The target is an HTH TetR-type domain-containing protein from Actinomycetes. Its binding site is a largely helical surface, with hydrophobic side chains bordered by polar ones and a proline-containing loop to one side. The binder is a helical miniprotein of 90 residues. Every structure and binding verdict here comes from computation, and none from experiment.

Target sequence: MPKRVDHQERRTRIADALMRVAAQHGLEAVSLRHVATEAGVSAGMVQHYFRTKDEMMTFAMEAVKDRNETRITAAIEALGPAPEPRDLLRTFLVTLLPLGDESRADGRVALAFLAYRAVRPAASPGLRDETAQMVSFMASLLPGNDEAGAAGLLALMEGLGLYLLGGQYTDEQALAALDAQLSRLFGR

Starting binder: SREEKRERVLRILRRILEEEGFSEEQIDTLVSFASEFLRTGSRQALMFFRLALIREAEDSKGILRKIRDAIKDIDEERIEDFYEYMSSFL

Co-folded model of the target and the binder:
């Protein structure tokens, strides 16, 4: 089993290096050479696991999504059984905001990924479907199944993340803006 | 076949939720998220399945355990992933 264990360990090390490059220099800066230097391996070794920039960028975003999903589930479980829809929705959104060091690093990757896709003319069918699914889930937590309100709330969360990462907003300002919008959508 | 095994999982899931007293709307929502995961491998669908179950049930972990145990012996990669996902909370 040594080669199978070594292969998994090398893949993990290269994947972690990829995430560090993406977080520090942006997803656009991710390349075989930069990831190889960061991981302390050859470019050929990186290419064995990730053949294209698109594969590396997709991996980085999937890793962020996996970490976010773990954080979200844990935070919502901590609310106890059958939480009120507003508390669930607030916890979901707050957990996605880049308020801590790990969340900030992941937030930078997510922002870079959205920017990367936004300038590509070909739509990403997976991204569109995933966004629609998230809006639908959020709408189910709002009074009247308000899809337009949910779509606006998701866009607000993204904009707050941008301003948190850029330093334009403090944590307190971002949370106050989020809470004000939640109050409007729930009617207090 | 893989499709038959996945359809069997969805039938088991629906039956357990009916026995637990969920409304048809609640069941359709939960089955829809599970179906999406089984079809596409979407990890987001698994998360929404878990979150919807937490929202709808006083004992979501007990229900999760019943579902996990009921699909334990169905040998298919995505069903095994579903089993392991549910196990991570138990």
């Amino acid at each position: 089993m040594p080669k199978r264990v070594d292969h998994q360990e090398r893949r993990t090390r290269i994947a972690d290096a990829l995430m560090r490059v993406a977080a520090q220099h942006g997803l656009e800066a991710v390349s075989l050479r930069h990831v190889a230097t960061e991981a302390g391996v050859s470019a050929g070794m990186v290419q064995h696991y990730f053949r294209t920039k698109d594969e590396m960028m997709t991996f980085a975003m999937e890793a962020v999504k996996d970490r976010n999903e773990t954080r979200i589930t844990a935070a919502i479980e901590a609310l106890g059984p059958a939480p009120e829809p507003r508390d669930l929705l607030r916890t979901f959104l707050v957990t996605l905001l880049p308020l801590g060091d790990e969340s900030r690093a992941d937030g930078r990757v997510a922002l870079a990924f959205l920017a990367y896709r936004a300038v590509r003319p070909a739509a990403s069918p997976g991204l569109r479907d995933e966004t629609a699914q998230m809006v639908s889930f959020m709408a189910s937590l709002l009074p009247g199944n308000d899809e337009a309100g949910a779509a606006g709330l998701l866009a607000l969360m993204e904009g707050l993340g941008l301003y948190l990462l850029g330093g334009q907003y403090t944590d307190e300002q971002a949370l106050a803006a989020l809470d004000a919008q939640l109050s409007r959508l729930f009617g207090r | 076949s893989r499709e038959e095994k996945r359809e069997r999982v969805l039938r088991i899931l629906r039956r357990i939720l009916e026995e637990e007293g969920f409304s048809e709307e609640q069941i359709d929502t939960l089955v829809s998220f599970a179906s999406e995961f089984l079809r596409t491998g979407s990890r987001q669908a698994l998360m929404f399945f878990r979150l919807a179950l937490i929202r709808e049930a006083e004992d979501s972990k007990g229900i999760l355990r019943k579902i996990r145990d009921a699909i334990k012996d169905i040998d298919e990669e995505r069903i095994e992933d579903f089993y392991e996902y549910m196990s991570s909370f138990l």

Each design makes swaps in the template, the best binder so far, and is compared with it.

We begin with Q44K + R50K, both in the binder's third helix. Gln44 hydrogen-bonds to the target's Glu69, Glu130 and Gln133, and Arg50 forms a salt bridge with its Glu77. The computed call is that binding is down. Lys50 keeps the bridge, but Lys44 only grazes the target's Gln133 and Met134. Lysine cannot both donate and accept hydrogen bonds as glutamine's amide does, which may contribute. The starting binder remains the template.

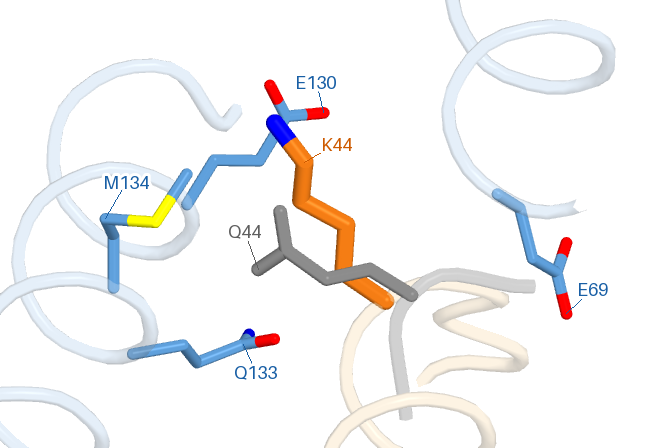
Q44K beside the target's Glu69, Glu130, Gln133 and Met134, with the old side chain gray, the new one orange and target residues blue. Here and below, any dashes link polar atoms that lie close in one sampled model; the text goes by what most predictions agree on, which may be fewer bonds.

In A57S + F89Y, the binder's loop residue Ala57 brushes the target's Pro81 and Ala82, while Phe89, in its fifth helix, rests on the target's Thr73. Given these swaps, the design is expected to surpass the template. Ser57 remains peripheral, whereas Tyr89 keeps Thr73 and hydrogen-bonds to the target's Glu69, which also gains a salt bridge from binder Arg43. A hydroxyl that reaches a carboxylate without sacrificing ring packing is a plausible benefit. Both swaps are carried forward.

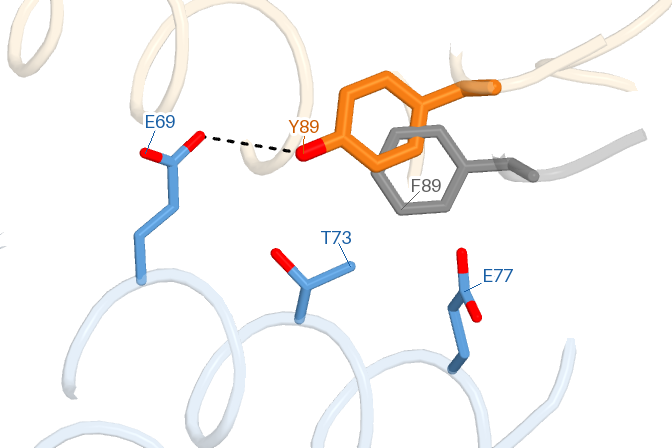
F89Y with the target's Glu69, Thr73 and Glu77.

E25Y + E58D changes two outlying binder residues: Glu25, in the second helix, skims the target's Asn145, and loop residue Glu58 skims its Pro81 and Ala82. Predicted binding worsens. Tyr25 now lies against the target's Ser140 and Asn145, and Asp58 stays marginal. However, binder Leu51 loses the target's Phe92, and Tyr89 loses its hydrogen bond. Added contact at the edge may come at the center's expense.

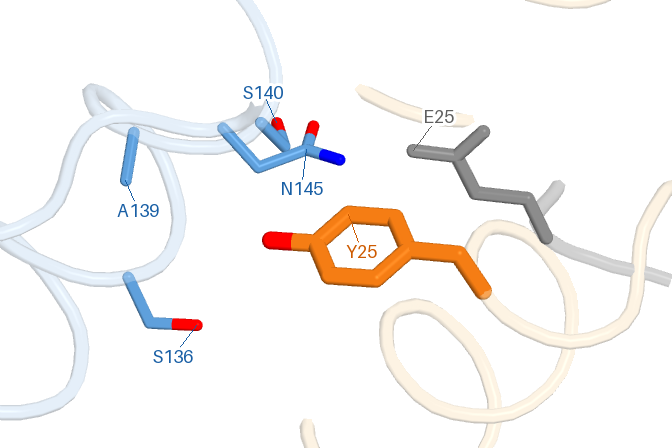
E25Y near the target's Ser136, Ala139, Ser140 and Asn145.

Next comes E36K + F48L. Binder Glu36 hydrogen-bonds to the target's Gln133 but sits near the like-charged Asp129. Phe48, in the third helix, nestles among the target's Phe92, Gln133, Met134 and Phe137. Applied to the template, the pair disfavors binding in the model. Lys36 forms a salt bridge with Asp129, but Leu48 reaches neither Phe92 nor Met134, and several hydrogen bonds to Gln133 disappear. Better charge pairing apparently cannot offset those losses.

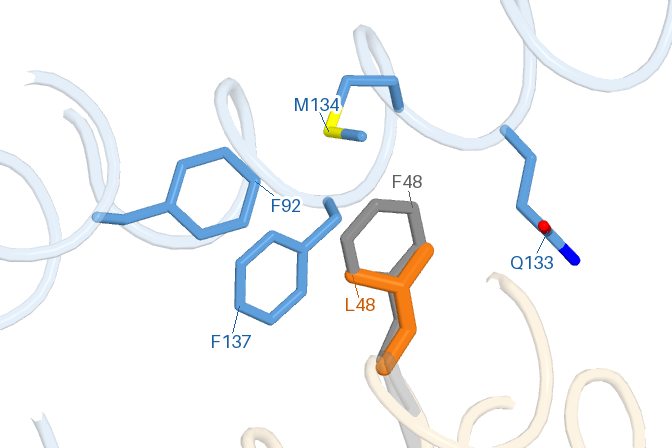
F48L among the target's Phe92, Gln133, Met134 and Phe137.

F48Y + R55Q alters the same ring together with binder Arg55, which lies along the target's Pro85, Leu88 and Leu141 and hydrogen-bonds to the Ser140 backbone. Here the prediction is that binding is up. Tyr48 retains the ring's partners. Gln55 keeps the hydrophobic contacts and bonds to the backbone of the target's Pro83 instead. A neutral amide may suit these greasy surroundings better than a charge, though neither swap is tested alone. Both join the template, even as binder Gln44 and Tyr89 each shed a hydrogen bond.

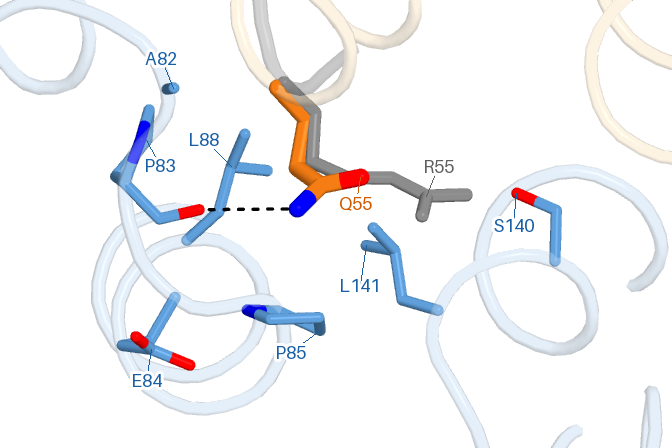
R55Q with the target's Pro83, Pro85, Leu88, Ser140 and Leu141.

Q55H + S57N concerns the binder's grip on the target loop, where Gln55 bonds to Pro83 and Ser57 now makes a backbone-to-backbone hydrogen bond with Ala82. The design is expected to fall short of the template. His55 retains only the target's Leu141, and Asn57 has no lasting contact. Releasing the loop probably explains the decline.

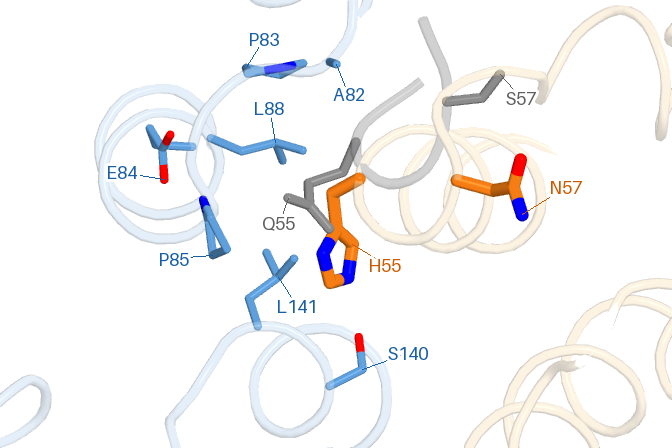
Q55H + S57N beside the target's Ala82, Pro83, Pro85, Leu88 and Leu141.

L51H + S57F replaces that serine along with binder Leu51, which sits mid-interface against the target's Ile72, Ile76, Phe92 and Phe137. Modelled binding worsens sharply. No reliable bound arrangement emerges, so new contacts cannot be read. Burying a polar imidazole among hydrophobic groups is a likely cost, although the bulky Phe57 could contribute too.

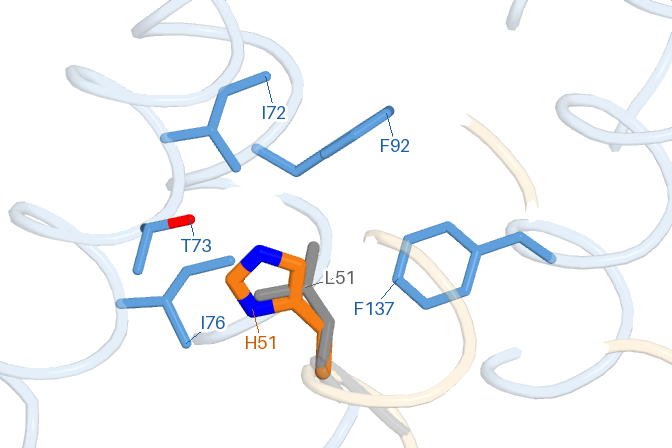
L51H, overlaid on the template's pose, among the target's Ile72, Thr73, Ile76, Phe92 and Phe137.

A45D + R50H stays within the binder's third helix, where Ala45 hardly reaches the target's Gln133 and Arg50 pairs with its Glu77. These swaps are predicted to favor binding. Asp45 lies against Gln133 and hydrogen-bonds to it, while binder Glu36 and Ser42 give up their bonds to that residue. His50 only brushes the target's Thr73 and Glu77, and Tyr89 regains its bond to Glu69. The Glu77 salt bridge seems dispensable, perhaps because exposed ion pairs compete with water. This becomes the template.

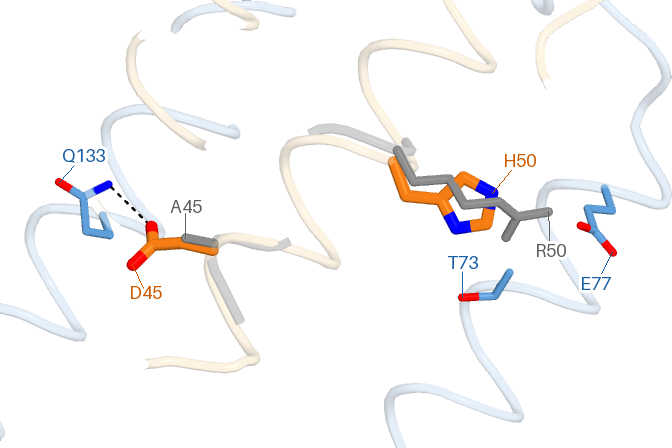
A45D + R50H with the target's Thr73, Glu77 and Gln133.

In R43I + D45E, the binder's Arg43 starts out salt-bridged to the target's Glu69, and its Asp45 bonded to Gln133. The computed verdict is that binding is down. Glu45 preserves the aspartate's contacts, while Ile43 touches Glu69 but cannot pair with its charge. Losing this bridge may be the cost, even though binder Tyr85 picks up a hydrogen bond to Glu69.

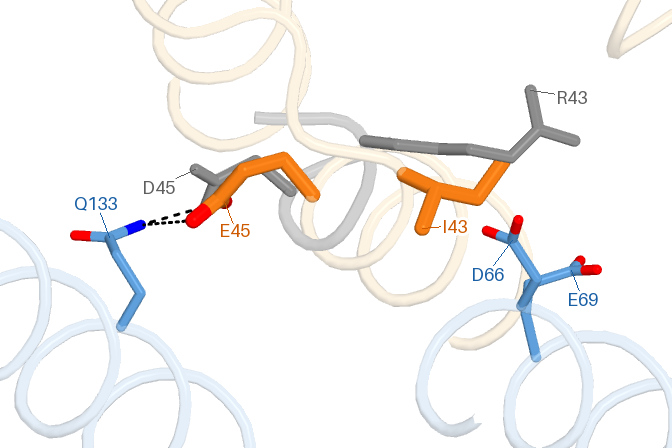
R43I + D45E near the target's Asp66, Glu69 and Gln133.

E36Q + Y48W changes binder Glu36, now simply resting on the target's Gln133, and Tyr48, set among its Phe92, Gln133, Met134 and Phe137. The design is expected to fall far short of the template. Gln36 adds a hydrogen bond to Gln133, and Trp48 keeps the tyrosine's partners, but binder Asp45 loses Gln133 and Leu51 loses Phe92. The larger indole may push its neighbors out of place.

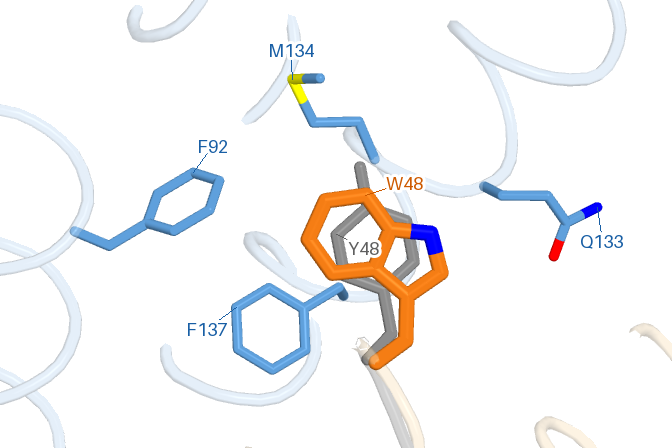
Y48W among the target's Phe92, Gln133, Met134 and Phe137.

With L51M + E58F, we return to binder Leu51 in the hydrophobic center and Glu58 at the fringe of the target loop. Binding is predicted to worsen. Phe58 settles against the target's Pro81 and Ala82, but Met51 holds only Ile76 and Phe137, losing Ile72 and Phe92. Being hydrophobic seems insufficient here, and leucine's branched shape probably fills the space better.

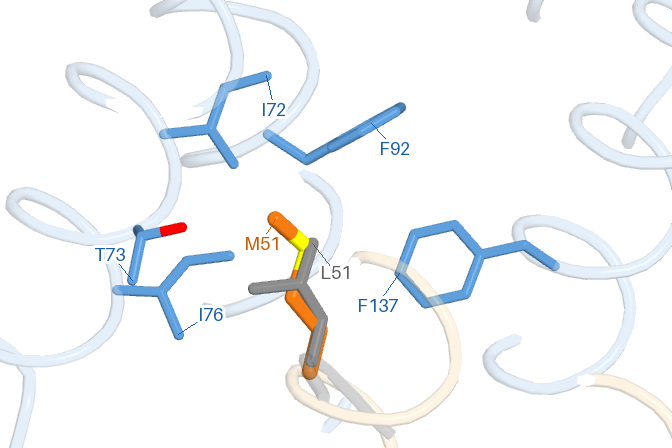
L51M with the target's Ile72, Thr73, Ile76, Phe92 and Phe137.

D45A + Y48Q replaces two binder residues that meet the target's Gln133: the hydrogen-bonding Asp45, and Tyr48, which also reaches Phe92, Met134 and Phe137. In the model, the pair strongly disfavors binding. Ala45 scarcely meets Gln133, and Gln48 keeps only Phe137. Earlier templates tolerated Ala45, so a polar amide in place of the ring is the likelier cause.

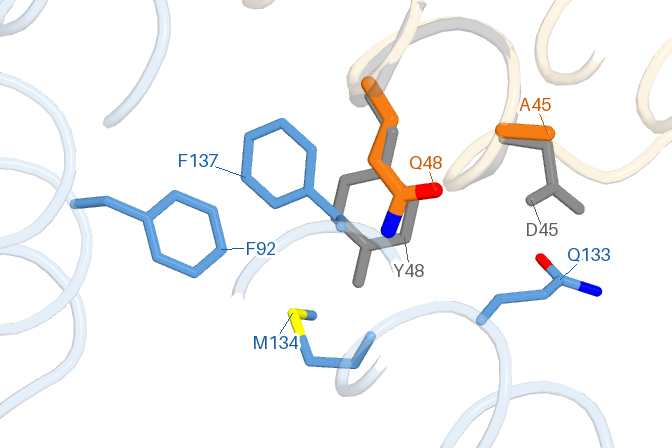
D45A + Y48Q beside the target's Phe92, Gln133, Met134 and Phe137.

In F33M + H50R, binder Phe33 leans from the second helix onto the target's Phe137, and His50 lightly touches its Thr73 and Glu77. The predicted call is that binding is down. Met33 still meets Phe137 and Arg50 restores the Glu77 salt bridge, but binder Asp45 loses its hydrogen bond. Again that bridge brings no evident advantage, and ring-to-ring contact with Phe137 may matter more.

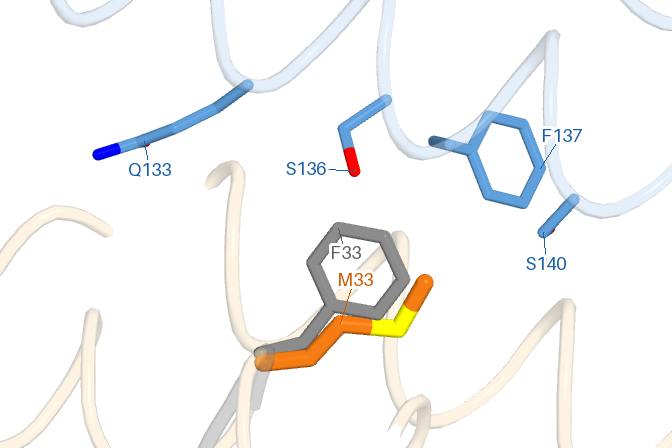
F33M near the target's Gln133, Ser136, Phe137 and Ser140.

I54F + K61Y involves binder Ile54, which contacts the target's Ile76 and Pro83 and bonds backbone-to-backbone with Ala82, and Lys61, a fourth-helix residue just within reach of its Glu77. The design is expected to trail the template. Phe54 spreads onto the target's Glu77, Gly80 and Pro81, and Tyr61 hydrogen-bonds to Glu77. Yet binder Leu51 loses Ile72 and Ser57 loses its Ala82 bond, suggesting that the extra bulk disturbs the fit.

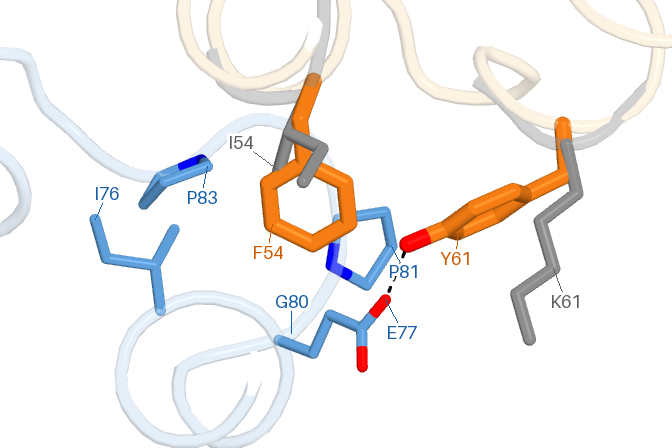
I54F + K61Y with the target's Ile76, Glu77, Gly80, Pro81 and Pro83.

D45S + Y48M revisits the binder's aspartate on the target's Gln133 and its tyrosine in the pocket by Phe92. Computed binding worsens greatly. Ser45 still hydrogen-bonds to Gln133. Met48 keeps Gln133, Met134 and Phe137 but misses Phe92, and binder Gln55 loses its bond to the target's Pro83. A flexible chain appears a poor substitute for a flat ring.

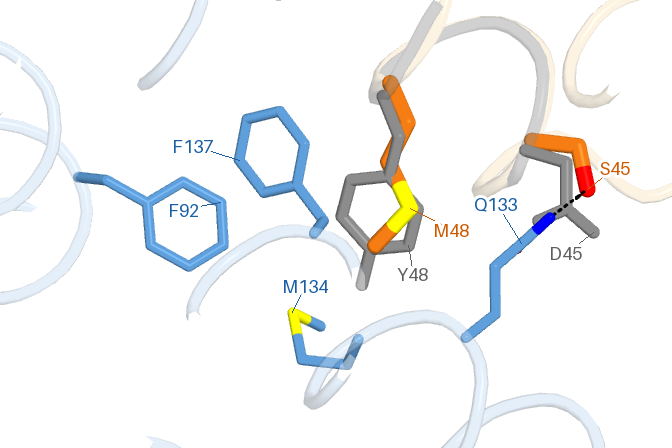
D45S + Y48M among the target's Phe92, Gln133, Met134 and Phe137.

D45K + Y48L takes the same binder positions, with the same starting contacts, to a positive charge and a branched aliphatic group. The pair is predicted to disfavor binding heavily. Lys45 touches the target's Gln133 without a hydrogen bond, Leu48 reaches only Phe137, and binder Phe33 loses Phe137. As before, leucine probably underfills the pocket, though the charge reversal may add to the drop.

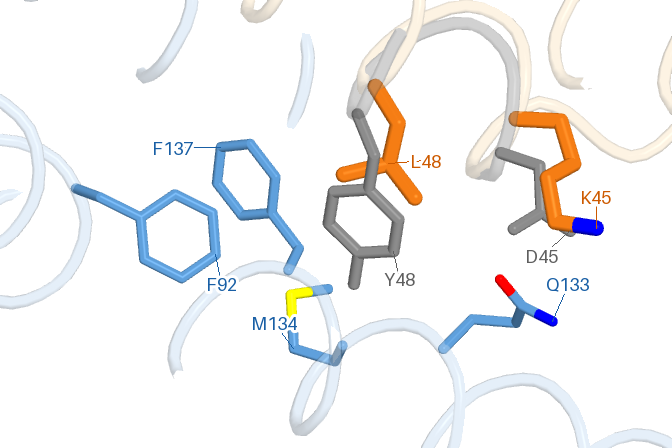
D45K + Y48L against the target's Phe92, Gln133, Met134 and Phe137.

In E36L + Y89V, binder Glu36 lies against the target's Gln133, while Tyr89 covers its Thr73 and bonds to Glu69. The modelled verdict is that binding is down. Neither Leu36 nor Val89 maintains contact with the target. Valine is probably too short to reach Thr73, and it has no hydroxyl to offer Glu69.

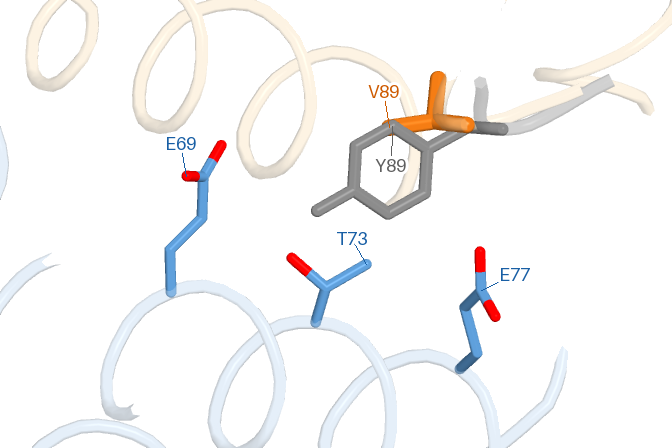
Y89V near the target's Glu69, Thr73 and Glu77.

F33Q + E58S changes the binder's ring on the target's Phe137 and its glutamate beside Pro81 and Ala82. Given these swaps, the design is expected to bind less well than the template. Gln33 only grazes Phe137, Ser58 remains marginal, and binder Asp45 lets go of Gln133. As with methionine at position 33, removing the ring may loosen this side of the interface.

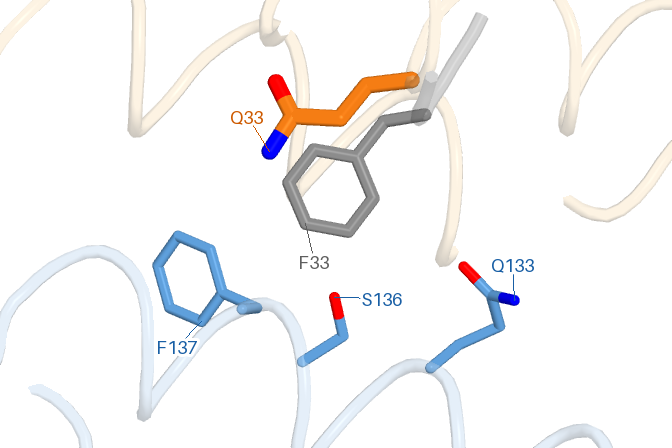
F33Q with the target's Gln133, Ser136 and Phe137.

The best design overall carries A45D + F48Y + R50H + R55Q + A57S + F89Y. It is predicted to bind far better than the starting binder, with a confidently modelled interface.

Final binder: SREEKRERVLRILRRILEEEGFSEEQIDTLVSFASEFLRTGSRQDLMYFHLALIQESEDSKGILRKIRDAIKDIDEERIEDFYEYMSSYL

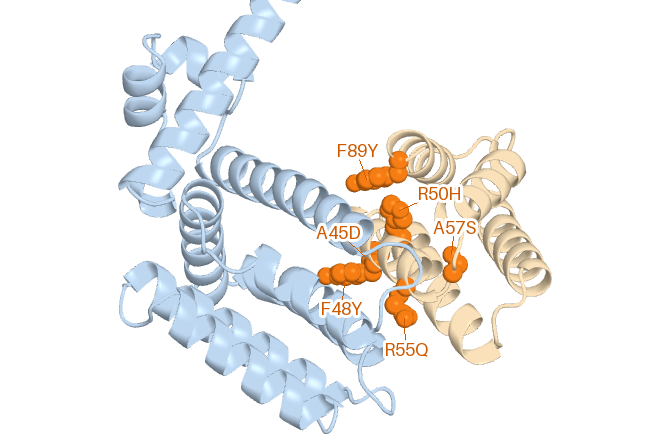
The final complex, with the target pale blue, the binder pale orange and side chains that differ from the start as orange spheres.

Because the swaps came in pairs, the lessons for single positions are inferences. The predictions favor a close-fitting hydrophobic center over the target's Ile72, Ile76, Phe92, Met134 and Phe137. On the binder, that means tyrosine or phenylalanine at 48, leucine at 51, phenylalanine at 33 and isoleucine at 54, supported by the unchanged Met47. Around this center, they favor binder Arg43 and Tyr89 facing the target's Glu69, Asp45 facing its Gln133, and Gln55 and Ser57 holding the backbone of its loop. Position 50 need not form a salt bridge.

The predictions argue against a non-aromatic or oversized side chain at binder position 48, a polar or unbranched one at 51, and added bulk at the rim that costs contacts in the center.